# Refining a minibinder against a bacterial CoA-binding domain protein

The target is a bacterial CoA-binding domain-containing protein.

Target sequence: MESCRLGFGEISKEDEEIVKEILKMKTIAVVGLSPKPDRPSFDVAQYMQSKGYKIVPVRPGVSEILGEKCYARLEDIPFEVDVVDIFRNAKDCPAVVESALKIKPKAIWLQEDIISPESKKMTEGTGILFIMDYCLKKAYQKYIEGTLR

Starting binder: SYQREIEEMRPILEEILRELERELGPDHQLTEDLRDFLATPEEQFPDKEERLKAFKDMAADLEFMMRHRRQ

A model of the two together, with the target as the first chain:
């Protein structure tokens, strides 16, 4: 269940440019955000919120996470989001991406250890930036704070 | 009433939980999420209308996710 790489990981120049572009955005819908403080999704979302990003929790059955209204579905968000950040099992990602495509974000990000070639293929030709298998918190630490190698 | 609808929906979600436990395992994210939801005290919801909405949203999300998995 929990996979923890020590560092950010190797990254192609193309993906690095996409990551840097995503880090300039503001509003992040976090799909599968857990209200439990010990979960990776909570840690990452809380960290990004502490850095000034607007976090929009997306999870059915919960009304609020990190002081923000939680929406059951991406389609329920009544404003534009920049990034759809996904903490779901790889096999569930195509379903989440189908919903994400309907709201036309600027980017879709599958977190560390989530690899879904089908999800990547679904975004081809859409103009939506796509990243998978990287941690958004570690990306910020590496490229903005300069605190991760 | 909202309460009656909640009482009618609870057995439906409990059956879905048994299906998730069988198909995905007791430790799968979807299984744990539903188990935690069903264990959430009534007092943690703002009111019965919001609680009923949460039940409906949970059921709809799980049906959508499971339909995708069966493709």
């Amino acid at each position: 269940m929990e996979s923890c790489r020590l560092g950010f990981g190797e990254i192609s120049k193309e993906d690095e440019e996409i990551v840097k572009e995503i880090l300039k955005m503001k509003t992040i819908a976090v799909v599968g955000l857990s209200p439990k403080p010990d979960r990776p999704s909570f840690d990452v979302a809380q960290y990004m919120q502490s850095k000034g990003y607007k976090i929009v929790p997306v999870r059915p059955g919960v009304s609020e996470i990190l002081g923000e209204k939680c929406y059951a579905r991406l389609e329920d968000i009544p404003f534009e989001v920049d990034v759809v950040d996904i903490f779901r099992n790889a096999k569930d990602c195509p379903a989440v991406v189908e919903s994400a495509l309907k709201i036309k974000p600027k980017a879709i990000w599958l977190q560390e250890d989530i690899i879904s070639p089908e999800s990547k293929k679904m975004t081809e030709g859409t103009g939506i930036l796509f990243i998978m298998d990287y941690c958004l918190k570690k990306a910020y630490q590496k490229y903005i704070e300069g605190t991760l190698r | 009433s909202y309460q009656r609808e909640i009482e009618e929906m609870r057995p439906i979600l409990e059956e879905i939980l048994r299906e998730l436990e069988r198909e995905l395992g007791p430790d799968h994210q979807l299984t744990e999420d539903l188990r935690d939801f069903l264990a959430t005290p009534e007092e943690q919801f703002p009111d019965k209308e919001e609680r009923l909405k949460a039940f409906k949203d949970m059921a709809a999300d799980l049906e959508f996710m499971m339909r995708h998995r069966r493709q």

The structures and binding effects described here all come from computation, not measurement.

## 1. D61L and H68F

Suppose the binder takes on D61L and H68F: is that an upgrade? No, it is predicted to be a large downgrade.

Both sit in helix 3. L61 rests against target P60, as the aspartate does. F68 adds contact with target P94 but cannot make histidine's hydrogen bond to target E98. That loss may matter, though either mutation could be responsible.

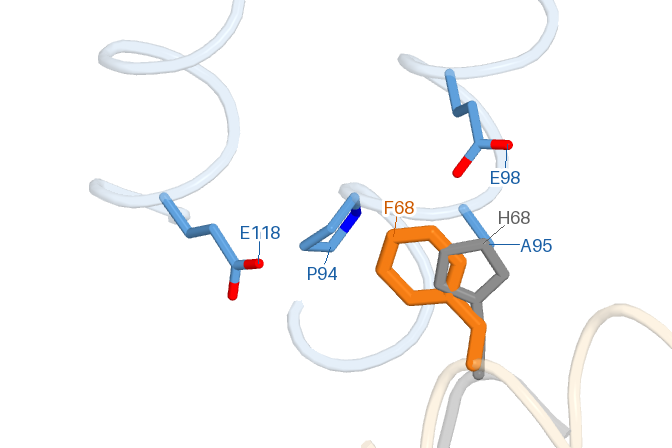
H68F with target P94, A95, E98 and E118, showing the old side chain in gray, the new in orange and target residues in blue. Each close-up shows one of several predicted models, with close polar atoms joined by dashes; a bond that most other predictions lack is treated as absent in the text.

## 2. E32Y and F37Y

Would E32Y and F37Y strengthen the binder's grip? No, the modelled grip is far weaker.

In the starting design's helix 2, E32 forms a salt bridge with target R39 and F37 lies against target G61. With both tyrosines, the binder has no reliable placement, so there are no new contacts to interpret.

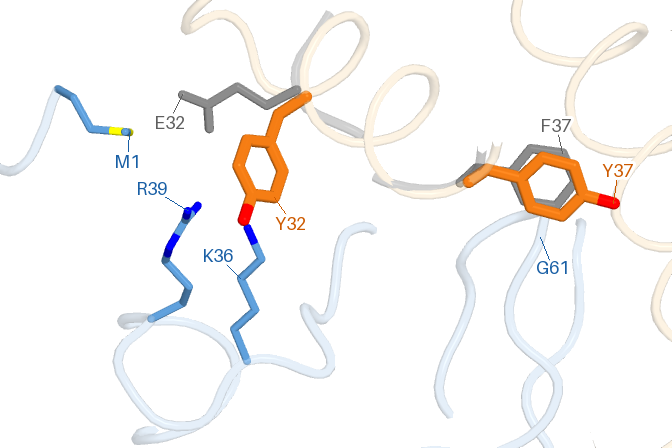
E32Y and F37Y laid onto the earlier design's pose, with target M1, K36, R39 and G61.

## 3. D61Y

Is D61Y positive, negative or neutral for affinity? Positive, the prediction says.

Y61 keeps helix 3 against target P60 and adds a hydrogen bond to target R88, while binder Q29 gains one to the backbone of target N89. Tyrosine plausibly fits because its ring can cover proline while its hydroxyl reaches a polar partner. This becomes the best design so far.

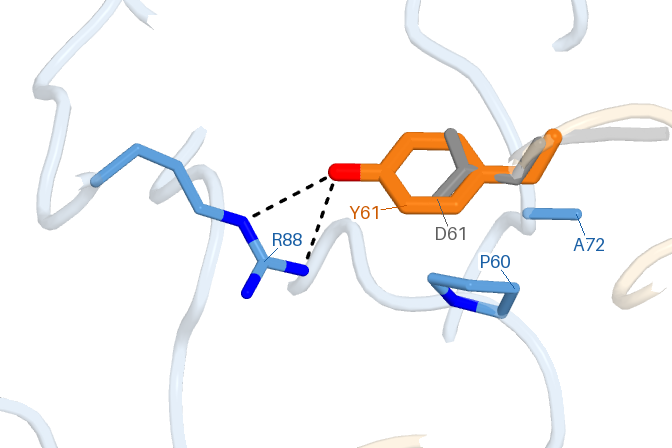
D61Y with target P60, A72 and R88.

## 4. Q29D and D33E

Do Q29D and D33E damage binding? They don't; predicted binding improves.

In helix 2, position 29 trades hydrogen bonds to the backbone of target F87 and N89 for a salt bridge with target R88, despite the target's negative D92 nearby. The longer E33 keeps the bridges to target R59 and R88 and now also leans on R59. Either change could help against these arginines, and both carry forward.

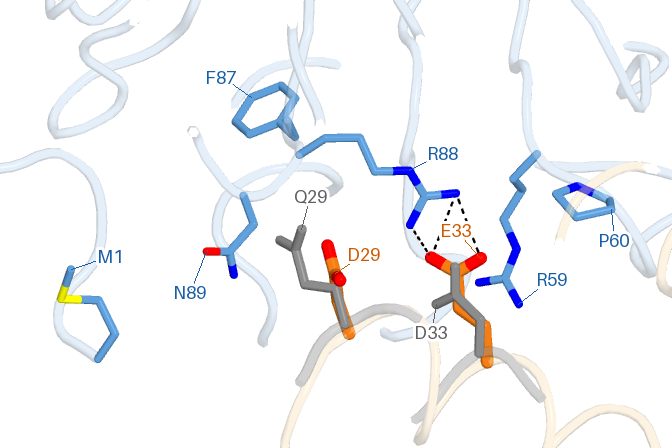
Q29D and D33E with target M1, R59, P60, F87, R88 and N89.

## 5. L30K and F64T

Would swapping in L30K and F64T be an upgrade? No, it is a steep computed downgrade.

Beforehand, L30 only grazes target R88 and D92, while F64 covers target A95 and E98. The mutant cannot be placed with confidence. Lysine near an arginine and the loss of an aromatic surface are both possible causes.

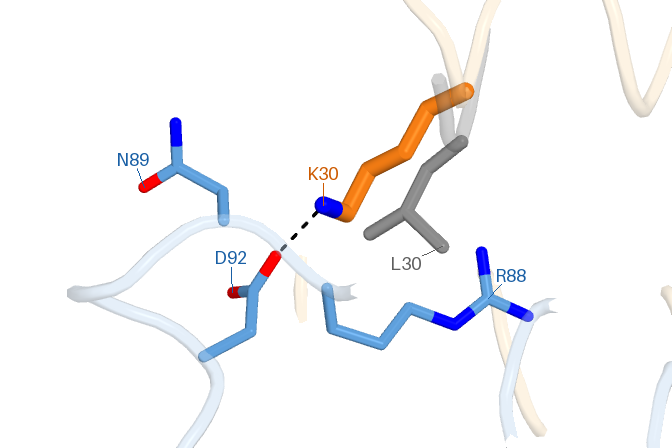
L30K with target R88, N89 and D92.

## 6. D29N and E33D

Would D29N and E33D tighten the binder's hold? No, it is predicted to loosen.

Neutral N29 hydrogen-bonds to the backbone of target N89 but gives up the salt bridge to target R88. D33 keeps its bridges but no longer packs against target R59. A new bridge from binder D36 to that arginine apparently fails to compensate.

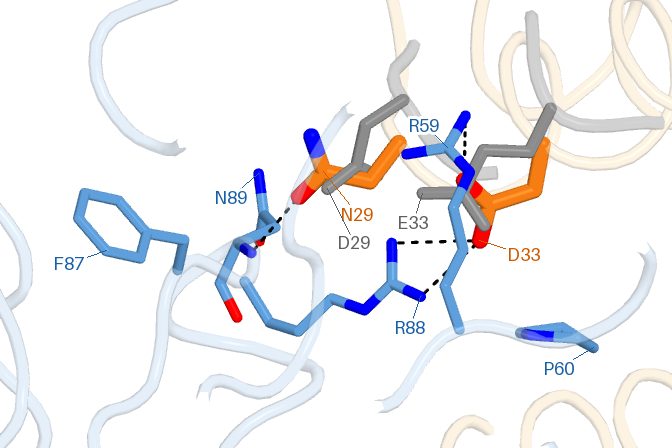
D29N and E33D with target R59, P60, F87, R88 and N89.

## 7. E33D and H68F

How do E33D and H68F rate for affinity? Negative, according to the prediction.

Shortening residue 33 again removes its packing against target R59, even as binder D36 gains a bridge there. F68 touches target A95 and E98 but loses the hydrogen bond to E98 and the contact with P94. Either mutation could account for the decline.

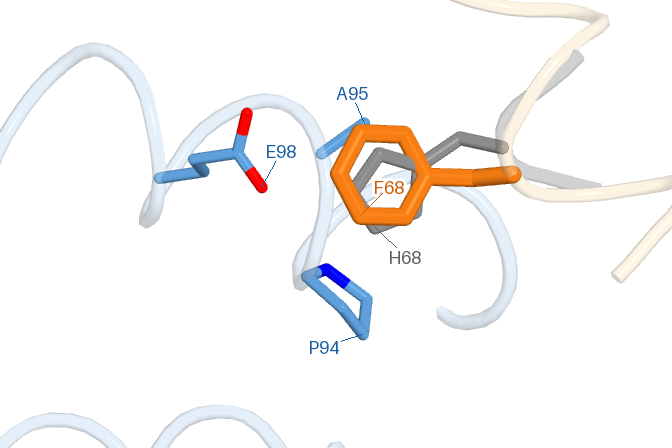
H68F with target P94, A95 and E98.

## 8. M65I and H68F

Do M65I and H68F harm binding? They do; modelled binding suffers.

M65 lies across target D92 and A95, which the shorter, branched isoleucine hardly reaches. Target E98 loses both its hydrogen bond from binder H68 and its contact with binder F64. Helix 3 seems less well seated, despite gains elsewhere.

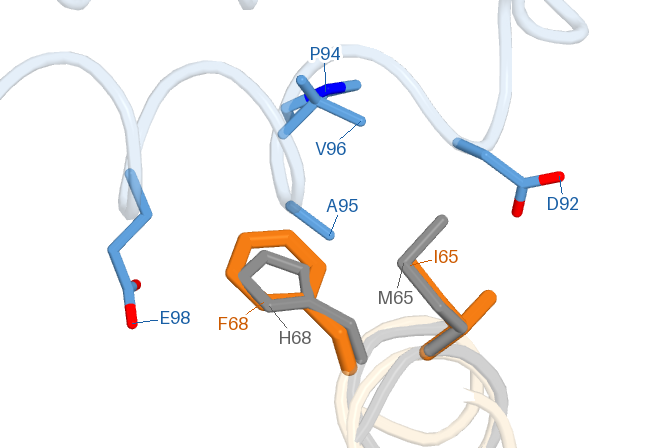
H68F and M65I with target D92, P94, A95, V96 and E98.

## 9. R10E and D36Y

Suppose R10E and D36Y go in: is that a step up? Yes, an upgrade is predicted.

Residue 10, in helix 1, has no lasting target contact either way. In helix 2, Y36 exchanges a salt bridge with target K36 for packing against target P35, K36 and V62. Binder Q44 also settles against target V62 and hydrogen-bonds with target S63. The ring probably suits this largely nonpolar surface, though the mutations arrive together. Both join the best design so far.

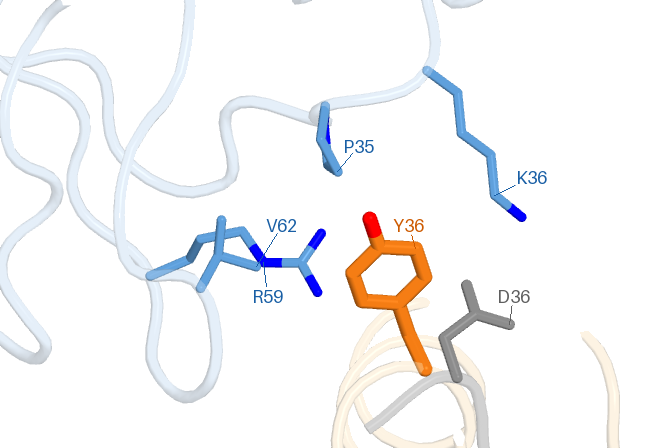
D36Y with target P35, K36, R59 and V62.

## 10. D29E and Y36D

Would D29E and Y36D strengthen the grip? No, the computed grip weakens.

E29 keeps its bridge to target R88 and adds a hydrogen bond to the backbone of target N89. D36 regains its bridge to target K36, but the ring's packing disappears, along with contacts from binder Q44 to target V62 and S63. Those losses look the likelier cause.

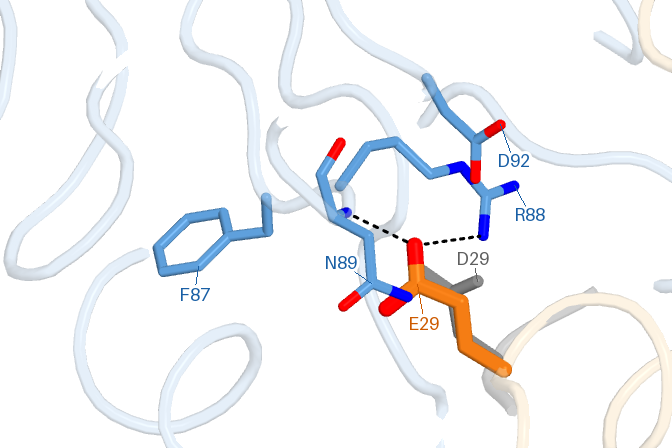
D29E with target F87, R88, N89 and D92.

## 11. Y36E

Is Y36E a plus, a minus or neither for affinity? A predicted minus.

E36 forms salt bridges with target K36 and R59, and binder E33 also bridges to R59. Yet the tyrosine's packing is gone, and binder Q44 again loses contacts with target V62 and S63. This lone mutation suggests that aromatic packing is worth more here than extra charge pairing.

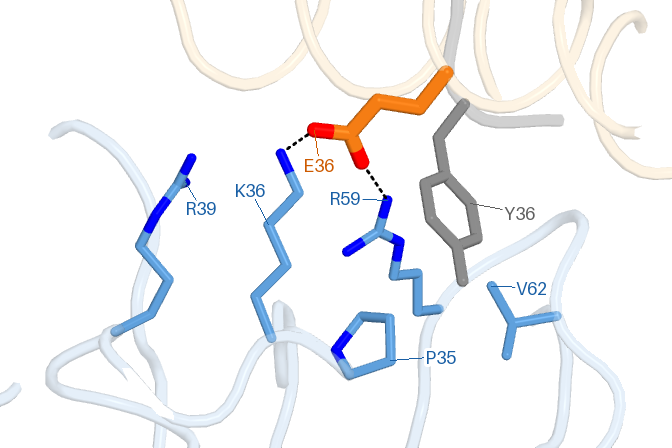
Y36E with target P35, K36, R39, R59 and V62.

## 12. E32V and F45Y

Do E32V and F45Y hurt binding? They do; predicted binding falls sharply.

V32 loses glutamate's bridges to target K36 and R39 and finds no stable replacement. In the binder's loop, Y45 stays against target G61 and S63 and now hydrogen-bonds to the backbone of V62. The missing charge is the more plausible culprit.

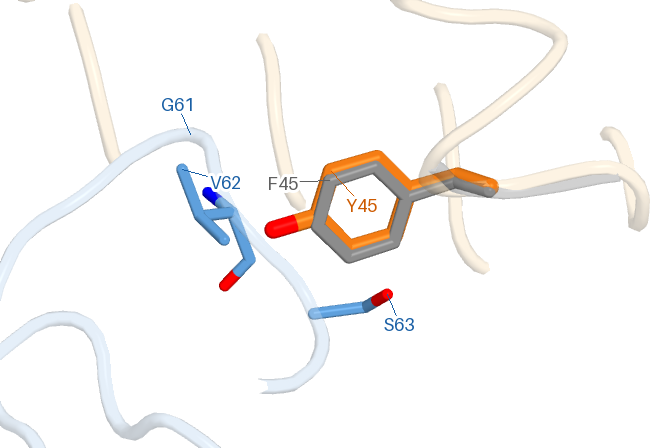
F45Y with target G61, V62 and S63.

## 13. M58W and F64Y

Would bringing in M58W and F64Y improve the design? No, it is a modelled downgrade.

W58 extends from target P60 onto G61. Y64 hydrogen-bonds to the backbone of target A95 but leaves E98, and binder Q44 loses a hydrogen bond to target S63. These mixed changes don't clearly explain the result.

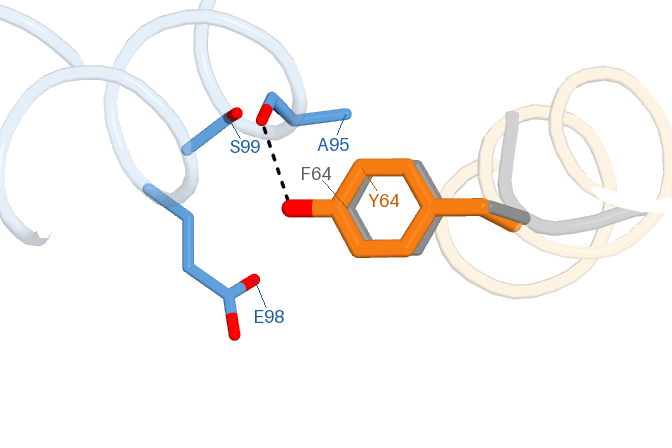
F64Y with target A95, E98 and S99.

## 14. Q44N and H68F

Would Q44N and H68F give a firmer hold? No, a weaker one is expected.

Q44 touches target V62 and hydrogen-bonds with target S63, whereas N44, a carbon shorter, merely brushes S63. Target E98 again loses its hydrogen bond from binder H68 and its contact with binder F64. Both sites may contribute.

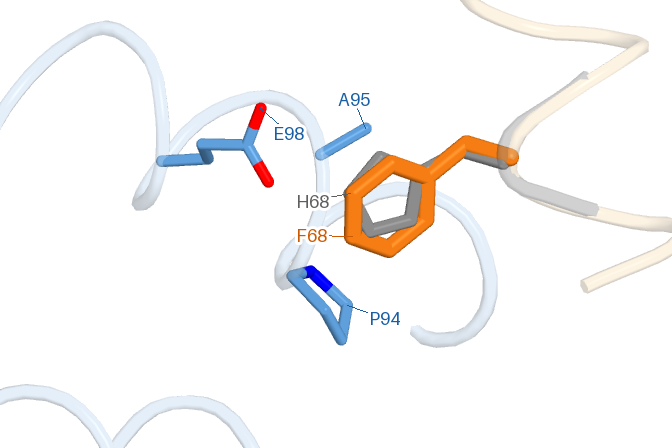
H68F with target P94, A95 and E98.

## 15. M58V and M65H

Are M58V and M65H positive, negative or neutral for affinity? Negative, as computed.

V58 still meets target P60, but H65 only skims target D92, A95 and V96. As with isoleucine earlier, the replacement may lack methionine's flexible reach, though neither is tested alone.

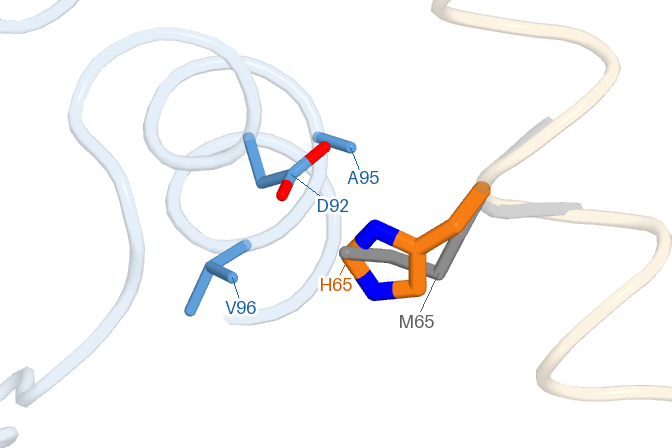
M65H with target D92, A95 and V96.

## 16. E32W and R69K

Do E32W and R69K damage binding? They do; modelled binding suffers badly.

W32 lies against target P35 and K36 but forfeits the bridges to K36 and R39. K69 loses arginine's bridge to target D92 while staying near the target's positive K91. The binder shifts, and its D29 switches from target R88 to R39, suggesting that the lost bridges help hold it in position.

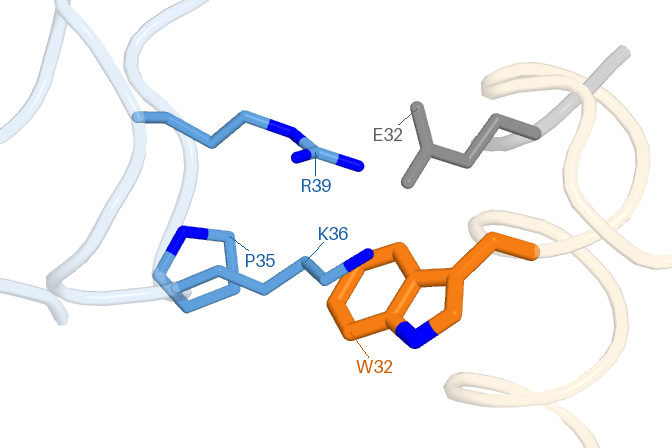
E32W with target P35, K36 and R39.

## What this target wants

The best overall is design 9, carrying R10E, Q29D, D33E, D36Y and D61Y. It is predicted to bind far better than the start, with a confidently modelled interface.

Final binder: SYQREIEEMEPILEEILRELERELGPDHDLTEELRYFLATPEEQFPDKEERLKAFKDMAAYLEFMMRHRRQ

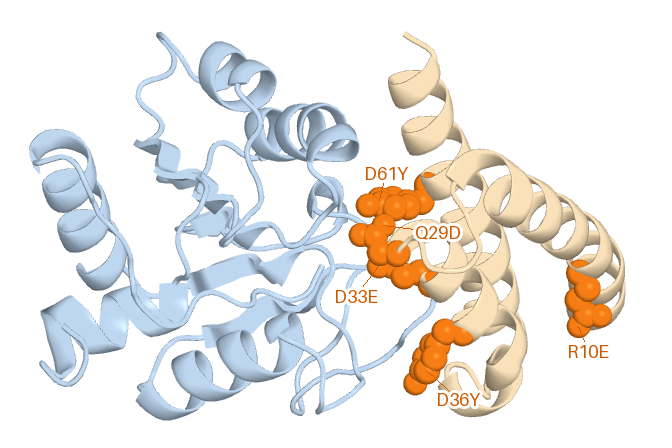
The final complex, with the target pale blue, the binder pale orange and side chains that differ from the start as orange spheres.

The predictions favor acidic side chains on helix 2 facing the target's positive loops: binder D29 at R88, E32 at K36 and R39, and E33 at R59 and R88. Beside the target's prolines P35 and P60 they favor tyrosine, at binder positions 36 and 61, the only preferences backed by single mutations.

Paired mutations more tentatively support keeping binder Q44 for hydrogen bonding with target S63, F64 and M65 for packing around target A95, H68 for its hydrogen bond to target E98, and R69 for its bridge to target D92.

The predictions disfavor acids at 36, shorter side chains at 33 and 44, and phenylalanine at 68. Above all, they argue against an uncharged residue at 32: every design with one fares far worse, though always alongside a second mutation.